# Fitting an antibody Fv to a helical face of a bacterial UPF0122 protein

A surface that mixes greasy and charged side chains poses an awkward chemical problem: a binder has to cover the hydrocarbon without stripping water from charges it cannot pair. The site on the bacterial UPF0122 protein C819_02534 is such a surface, made of helices and a loop at the N-terminus. All structures and binding effects described here were computed, and none was measured.

Target sequence: MEKIVEQGFLYDFYGELLTEHQKKIYEDVVYNDYSLTEIARENGISRQGVHDLVRRCNHILLEYENKLHLVERFMKVKENVSQIEKLSENMEITREELAEKVRVLSRQILEEL

Starting Fv: VH: EVQLVESGGGLVQPGGSLRLSCAASEFISDNYSFSWVRQAPGKGLEWVSVINSQGRIGYADSVKGRFTISRDSSKNTLYLQMNSLRAEDTAVYYCARASLFLFFDYWGQGTLVTVSS VL: DIQMTQPPSPLFASVGDRVTITCRASQSIVNMLAWYQQKPGKAPKLLIYKASKLRSGVPSRFSGSGSETEFTLTISSLQPDDFATYYCQQSMDNPLTFGQGTKVEIK

Folding the sequences together gives this model.
């Protein structure tokens, strides 16, 4: 199963809200890249059971994100920092343009903190 | 304002190959996901492929094994290598930028790919 | 796969009408739903994300509601610029899927 949603960030912020069993299986899928078949065998459940458990965990993590927005705010800060880093590499921009853009991006970071 | 511009579409015979490019007008960090979405003439939207902010890649089953998505962050460019093309791949191909949760907030104008004998 | 179903097209309406477009998911997607507007020859434009959040720059006559499996896009007072095709899209699971579209046409 290919996981293209940003599950790692959801887990980093909210993973402690899962049970130990849920955490183990979720980490094996998201971080350790084990096949669903292997996880199912090691845990004595069906492959569909592993899939259903992961989906339930995603639901739990998303509900907390929908209320707290910690991942979204973190990503906005990270993006603004990435833009500042890119500006520092731009040798074609004037000093005045650089100062103004950094000021705007810094203010946007502060708005999220 | 980010603008995305696709190129590389055209007429190709079945079994042929094309490489699509999508250039961004401004720096887009690795914090964004990018996708190819296609639309056959007179039909709806179909997701084709995505590369997320962590470099993980997904493909629709209809293109898996034939298409390869990639990006070159130093050039602000997304690519779609399309091999073993079929008539059913005929469509306008859009590149789109996505947020963390894969909602596509910026789209290019599209490039037409026609696969015909 | 999660299938997204929209009612048959077209939906006929007049300027000033309240227009509702529904979208049904084959399984729960929580609020992981977007709405797009597309006009002929143009790329889609994102209107609503997370089921109910209005994208910046989109007129306030557009709104989204619903959760889990049933979702609604509402245009409170249809304007001439709103005659277009509207797609829903789920982002809960791979593959990402769109509804087949609902075209809003002049009555």
């Amino acid at each position: 199963m290919e996981k293209i949603v940003e599950q790692g960030f959801l887990y980093d912020f909210y993973g402690e809200l899962l049970t130990e069993h849920q955490k183990k299986i979720y980490e094996d899928v998201v971080y350790n890249d084990y096949s669903l078949t292997e996880i199912a065998r090691e845990n004595g459940i069906s492959r569909q059971g592993v899939h259903d458990l992961v989906r339930r965990c995603n639901h739990i993590l998303l509900e907390y994100e929908n209320k707290l927005h910690l991942v979204e705010r973190f990503m906005k800060v990270k993006e603004n920092v990435s833009q500042i880093e890119k500006l520092s590499e731009n040798m074609e921009i004037t000093r005045e343009e650089l100062a103004e853009k950094v000021r705007v991006l810094s203010r946007q970071i502060l708005e999220e903190l | 304002e980010v603008q995305l511009v696709e190129s590389g579409g055209g007429l190709v015979q079945p079994g042929g190959s094309l490489r699509l490019s999508c250039a961004a007008s401004e720096f887009i960090s690795d914090n964004y996901s990018f996708s190819w979405v296609r639309q056959a003439p007179g039909k709806g939207l179909e997701w084709v492929s995505v590369i997320n902010s962590q470099g993980r890649i997904g493909y629709a089953d209809s293109v898996k094994g034939r298409f390869t998505i990639s990006r070159d962050s130093s050039k602000n460019t997304l690519y779609l290598q399309m091999n073993s093309l079929r008539a059913e791949d005929t469509a306008v191909y859009y590149c789109a930028r996505a947020s963390l949760f894969l909602f596509f907030d910026y789209w290019g104008q599209g490039t037409l790919v026609t696969v015909s004998s | 796969d999660i299938q997204m179903t929209q009612p048959p097209s077209p939906l006929f309406a007049s300027v000033g009408d309240r227009v509702t477009i529904t979208c049904r998911a084959s399984q729960s997607i929580v609020n992981m739903l977007a709405w797009y507007q597309q006009k002929p020859g143009k790329a889609p434009k994102l209107l609503i994300y997370k089921a109910s959040k209005l994208r910046s720059g989109v007129p306030s006559r557009f709104s989204g509601s619903g959760s889990e499996t049933e979702f609604t896009l509402t245009i409170s007072s249809l304007q001439p610029d709103d005659f277009a095709t509207y797609y829903c899209q789920q982002s809960m699971d791979n593959p990402l899927t769109f509804g087949q579209g609902t075209k809003v046409e002049i009555k």

Residues are numbered sequentially along each chain, without an antibody numbering scheme. Binder residues are labelled VH or VL. Each step made one replacement in the incumbent, the best design up to that point, and was judged against it.

## CDR-H2 and the target's N-terminal region

Step 1 was VH R56Y, at an arginine that only grazed target Lys3. The variant was a much poorer predicted binder. It could not be placed reliably on the target, so the tyrosine's contacts are unknown, and the arginine's faint contact does not explain the loss.

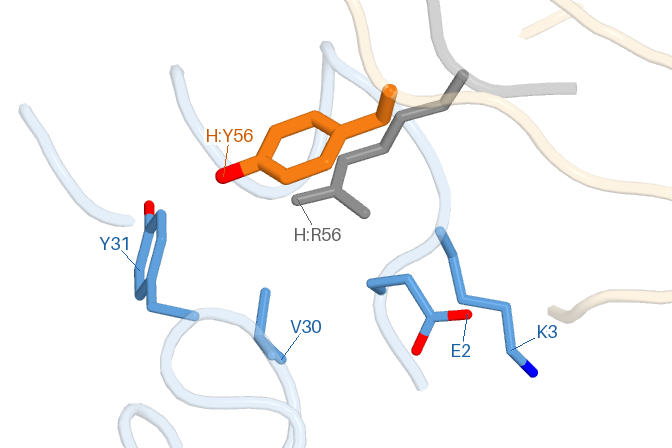
VH R56Y near target Glu2, Lys3, Val30 and Tyr31, with the old side chain in gray, the new one in orange and target residues in blue. Dashes in these pictures mark polar contacts in a single prediction; some don't hold up in repeat predictions, and the text doesn't count them.

Step 2, VH Q54R, replaced a glutamine that rested against target Glu6. This gave a better predicted binder, which became the incumbent. The arginine lay along target Gly8 and Phe9 and formed a salt bridge with Asp12, while VH Arg56 gained one with target Asp33. Arginine probably suits this spot because its long stem can cover an aromatic ring while its tip reaches a carboxylate.

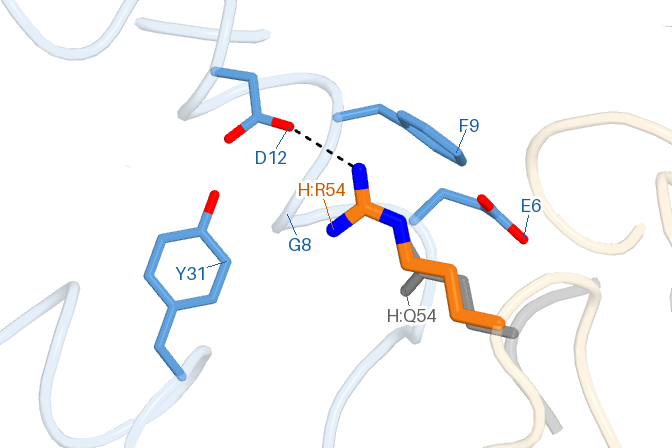
VH Q54R with target Glu6, Gly8, Phe9, Asp12 and Tyr31.

## CDR-L1 and CDR-H3

In step 3, VL M32Q changed a methionine that leaned on target Leu62. The result was a better predicted binder and was carried forward. Glutamine kept the same contact, and there were small rearrangements elsewhere, including VH Leu100 trading target Val71 for Phe9. An amide may be more comfortable than methionine if the position is partly exposed, but the contacts give no clear reason.

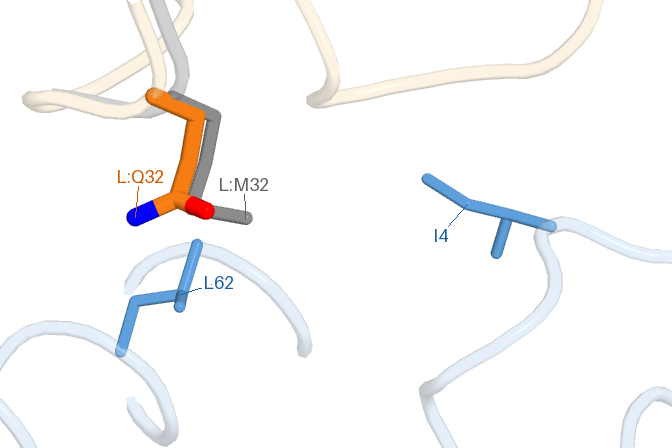
VL M32Q beside target Ile4 and Leu62.

Step 4, VH L102G, removed a CDR-H3 side chain that sat against target Val5. A much poorer predicted binder resulted. Glycine made no lasting contact, and CDR-H1 lost interactions with target Lys78, Glu79 and Lys86. Giving up a hydrophobic contact while making the loop more flexible probably unsettled the wider interface.

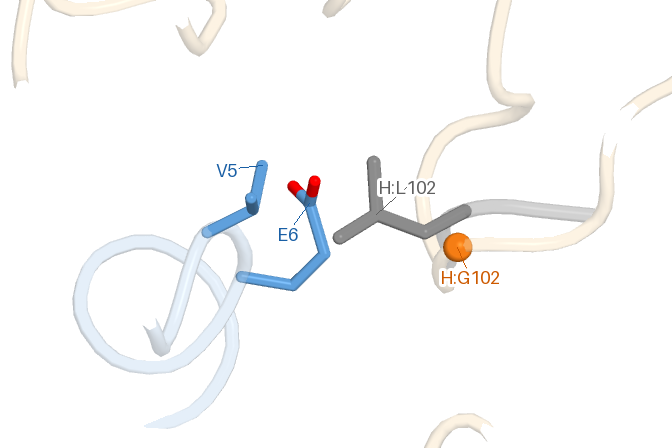
VH L102G with target Val5 and Glu6.

## Around target Phe9 and Met75

Step 5 introduced VH S53M where the serine had only brushed target Phe9. This design was a poorer predicted binder. Methionine reached target Met75, but neighbouring VH Arg54 lost its contacts with target Phe9 and Asp12. The longer side chain may have crowded the loop, costing more than the added contact returned.

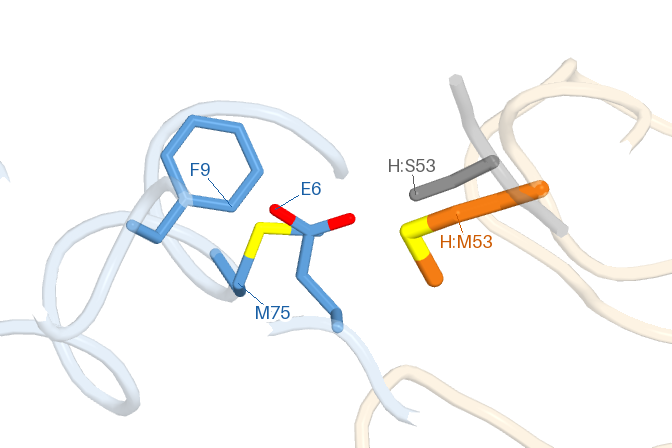
VH S53M among target Glu6, Phe9 and Met75.

Step 6, VH L100V, shortened a leucine nestled among target Glu6, Phe9 and Met75. The variant was an essentially equivalent predicted binder, so leucine stayed. Valine kept the Glu6 and Met75 contacts but lost Phe9, while VH Asn52 gained a hydrogen bond to target Glu6 and VH Phe101 reached target Glu72. These changes may have offset one another.

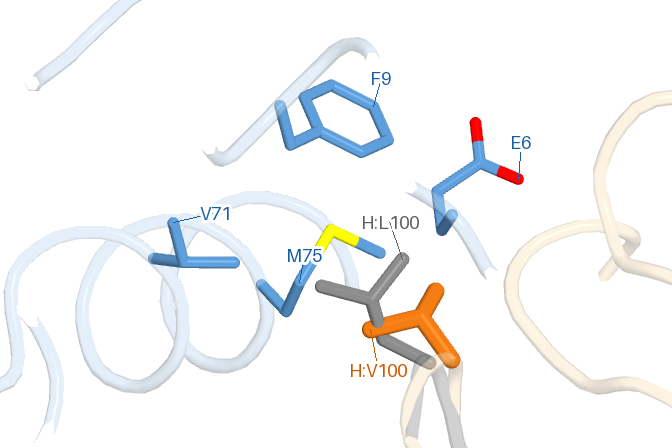
VH L100V with target Glu6, Phe9, Val71 and Met75.

## The CDR-L1 rim

In step 7, VL Q27W replaced a glutamine in glancing contact with target His51 and Arg55. As a predicted binder it was neither better nor poorer, and the incumbent remained. Tryptophan settled against Arg55. Aromatic rings often pair well with arginine, but a contact at the interface's edge may be too exposed to add much.

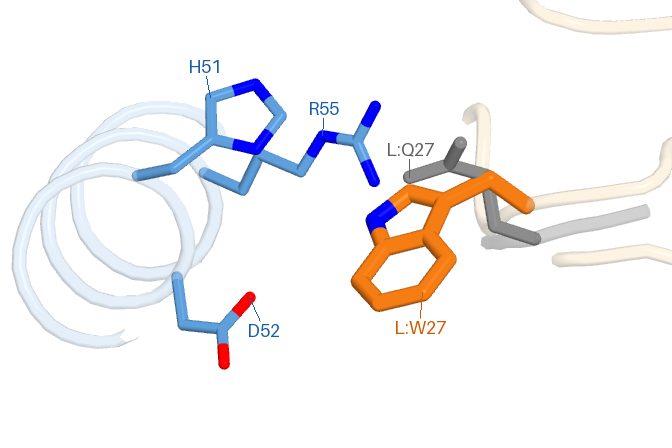
VL Q27W near target His51, Asp52 and Arg55.

## CDR-H1 and neighbouring CDR-H2

Step 8 was VH F27L, at a phenylalanine lying across target Gln83 and Lys86. It yielded a much poorer predicted binder. Leucine found no stable contact, and VH Asn31 lost its hydrogen bonds to target Ser82 and the Lys78 backbone. A broad ring can cover the hydrocarbon stems of polar residues, which leucine apparently could not do here.

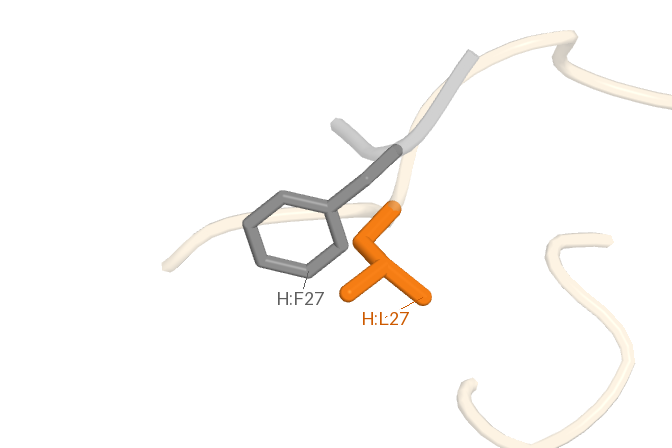
VH F27L, with the old binder overlaid on the new pose and no target residue near enough to draw.

Step 9, VH S29F, replaced a serine that hydrogen-bonded to target Glu79. The variant was a far poorer predicted binder. Phenylalanine did not engage the target consistently, and both VH Phe27 and VH Asn31 lost contacts. The ring cannot supply the serine's hydrogen bond, and its bulk probably disturbed the loop.

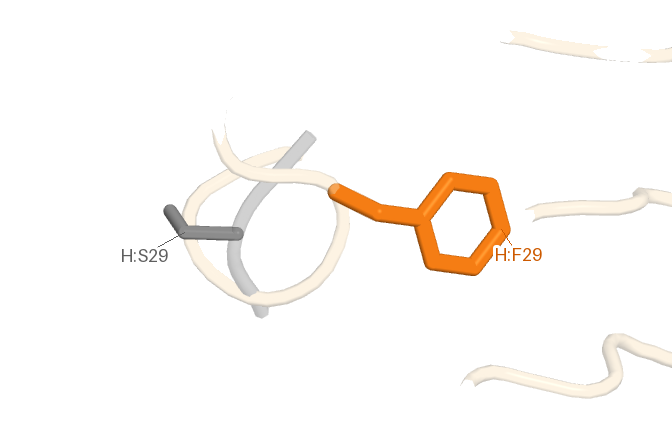
VH S29F, with the old binder superimposed on the new pose and no target residue within drawing range.

In step 10, VH F27T put a small polar residue in place of the ring covering target Gln83 and Lys86. This too was a much poorer predicted binder. Threonine merely skimmed Lys86, and CDR-H1 lost hydrogen bonds to target Lys78, Glu79 and Ser82. Together with the leucine result, this suggests that the ring helps seat the whole loop.

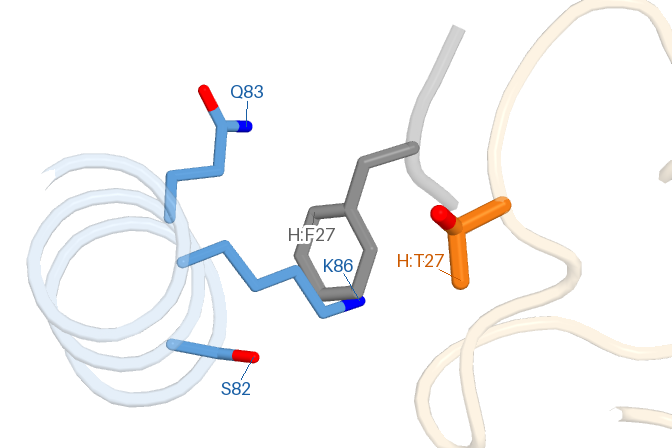
VH F27T with target Ser82, Gln83 and Lys86.

Step 11, VH N52L, changed a CDR-H2 asparagine that made only light contact with target Glu6. The replacement produced a far poorer predicted binder. Leucine pressed against target Ile4 and Glu6, and the VH Ser53 backbone gained a hydrogen bond to Glu6, but CDR-H1 lost contacts with target Lys78, Glu79 and Lys86. A closer local fit may have come at the expense of the neighbouring loop.

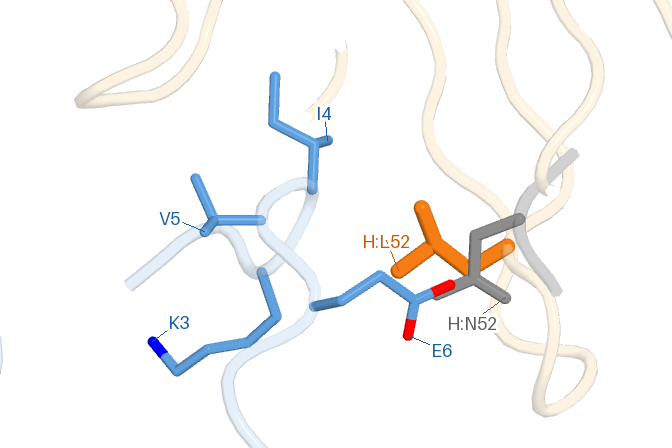
VH N52L alongside target Lys3, Ile4, Val5 and Glu6.

Step 12, VH S29T, added a methyl group to the serine bonded to target Glu79. The design was a much poorer predicted binder. Threonine preserved the hydrogen bond, and VL Asp93 even gained a salt bridge with target Arg55, so the contacts do not explain the outcome. Since phenylalanine also fared badly, the position may tolerate very little extra bulk.

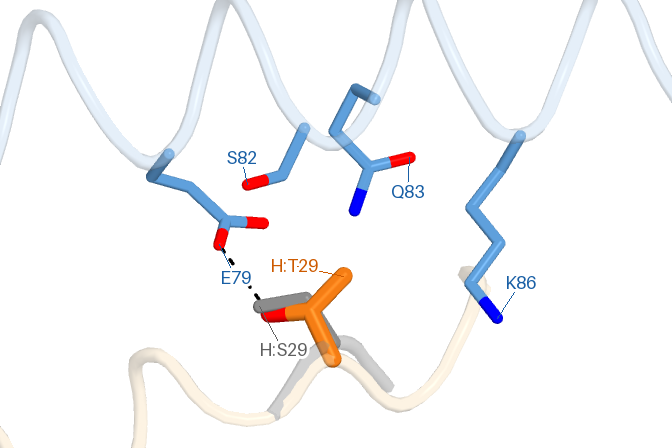
VH S29T with target Glu79, Ser82, Gln83 and Lys86.

## CDR-L3, CDR-H2 and CDR-H3 along the target's N-terminus

In step 13, VL D93E lengthened an aspartate that scarcely reached target His51. The variant was a better predicted binder and took over as the incumbent. Glutamate lay against target Lys3 and Ile4 and formed a salt bridge with Lys3. With the charge unchanged, the extra methylene probably supplied the reach for that pairing.

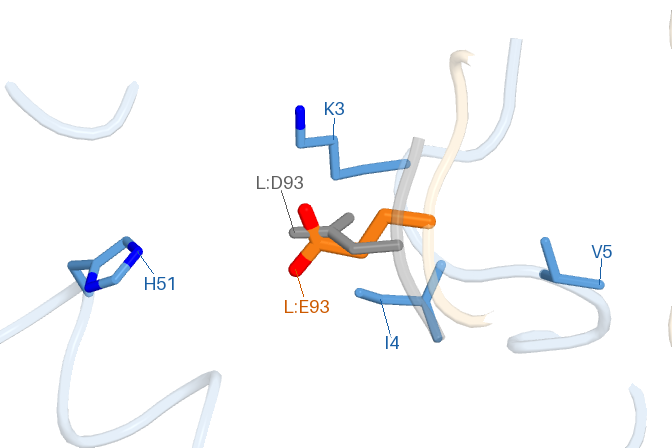
VL D93E with target Lys3, Ile4, Val5 and His51.

Step 14 tried VH S53M in the new incumbent, whose serine lightly touched target Glu6, Phe9 and Met75. It was again a poorer predicted binder. Methionine met target Met75 as before, but this time VH Arg54 kept its contacts and VH Phe27 lost target Gln83. Losing the Arg54 salt bridge therefore cannot explain both results, and excess bulk seems a likelier common cause.

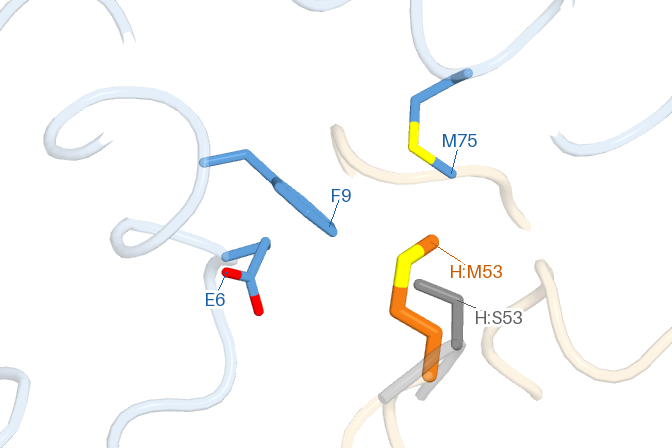
VH S53M in the updated design, with target Glu6, Phe9 and Met75.

Step 15 repeated VH L102G in this background, where the leucine still rested on target Val5. Once more the outcome was a far poorer predicted binder. The pose shifted, glycine only grazed target Lys3, and CDR-H1 lost contacts with target Lys78, Glu79 and Gln83. VH Arg54 and VH Leu100 moved onto target Val5, apparently without replacing the support that Leu102 had given.

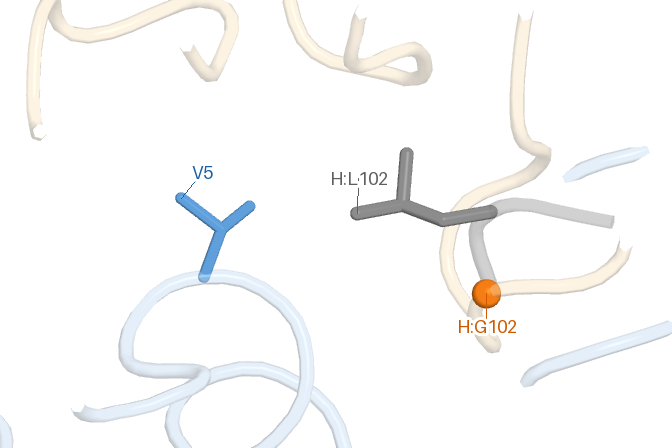
VH L102G in the updated design, beside target Val5.

## The whole interface

The best design came from step 13 and carried VH Q54R, VL M32Q and VL D93E. It was a far better predicted binder than the starting Fv, with a confidently modelled interface.

Final Fv: VH: EVQLVESGGGLVQPGGSLRLSCAASEFISDNYSFSWVRQAPGKGLEWVSVINSRGRIGYADSVKGRFTISRDSSKNTLYLQMNSLRAEDTAVYYCARASLFLFFDYWGQGTLVTVSS VL: DIQMTQPPSPLFASVGDRVTITCRASQSIVNQLAWYQQKPGKAPKLLIYKASKLRSGVPSRFSGSGSETEFTLTISSLQPDDFATYYCQQSMENPLTFGQGTKVEIK

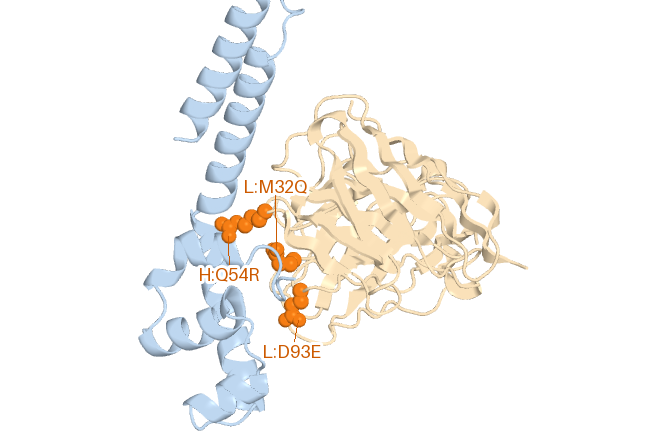
The final complex, with the target in pale blue, the binder in pale orange and the side chains that differ from the start as orange spheres.

The predictions favor a hydrophobic CDR-H3 supported by a closely fitted CDR-H1. That meant leucine at VH 102 against target Val5, leucine or valine at VH 100 against Met75, a phenylalanine ring at VH 27 over Gln83 and Lys86, and serine at VH 29 for Glu79. VH Asn31 and VH Phe101 also made extensive contacts, although neither was varied.

Around these positions, the models preferred long charged side chains that could both lie against the target and reach an opposite charge: arginine at VH 54 for target Asp12, and glutamate at VL 93 for target Lys3. Glutamine was favored over methionine at VL 32, beside target Leu62.

The predictions argue against shrinking VH Phe27 or VH Leu102, enlarging VH Ser29 or VH Ser53, or placing leucine at VH 52 or tyrosine at VH 56. A new local contact was no guarantee of improvement, particularly when CDR-H1 lost its hold on the target helix running from Lys78 to Lys86.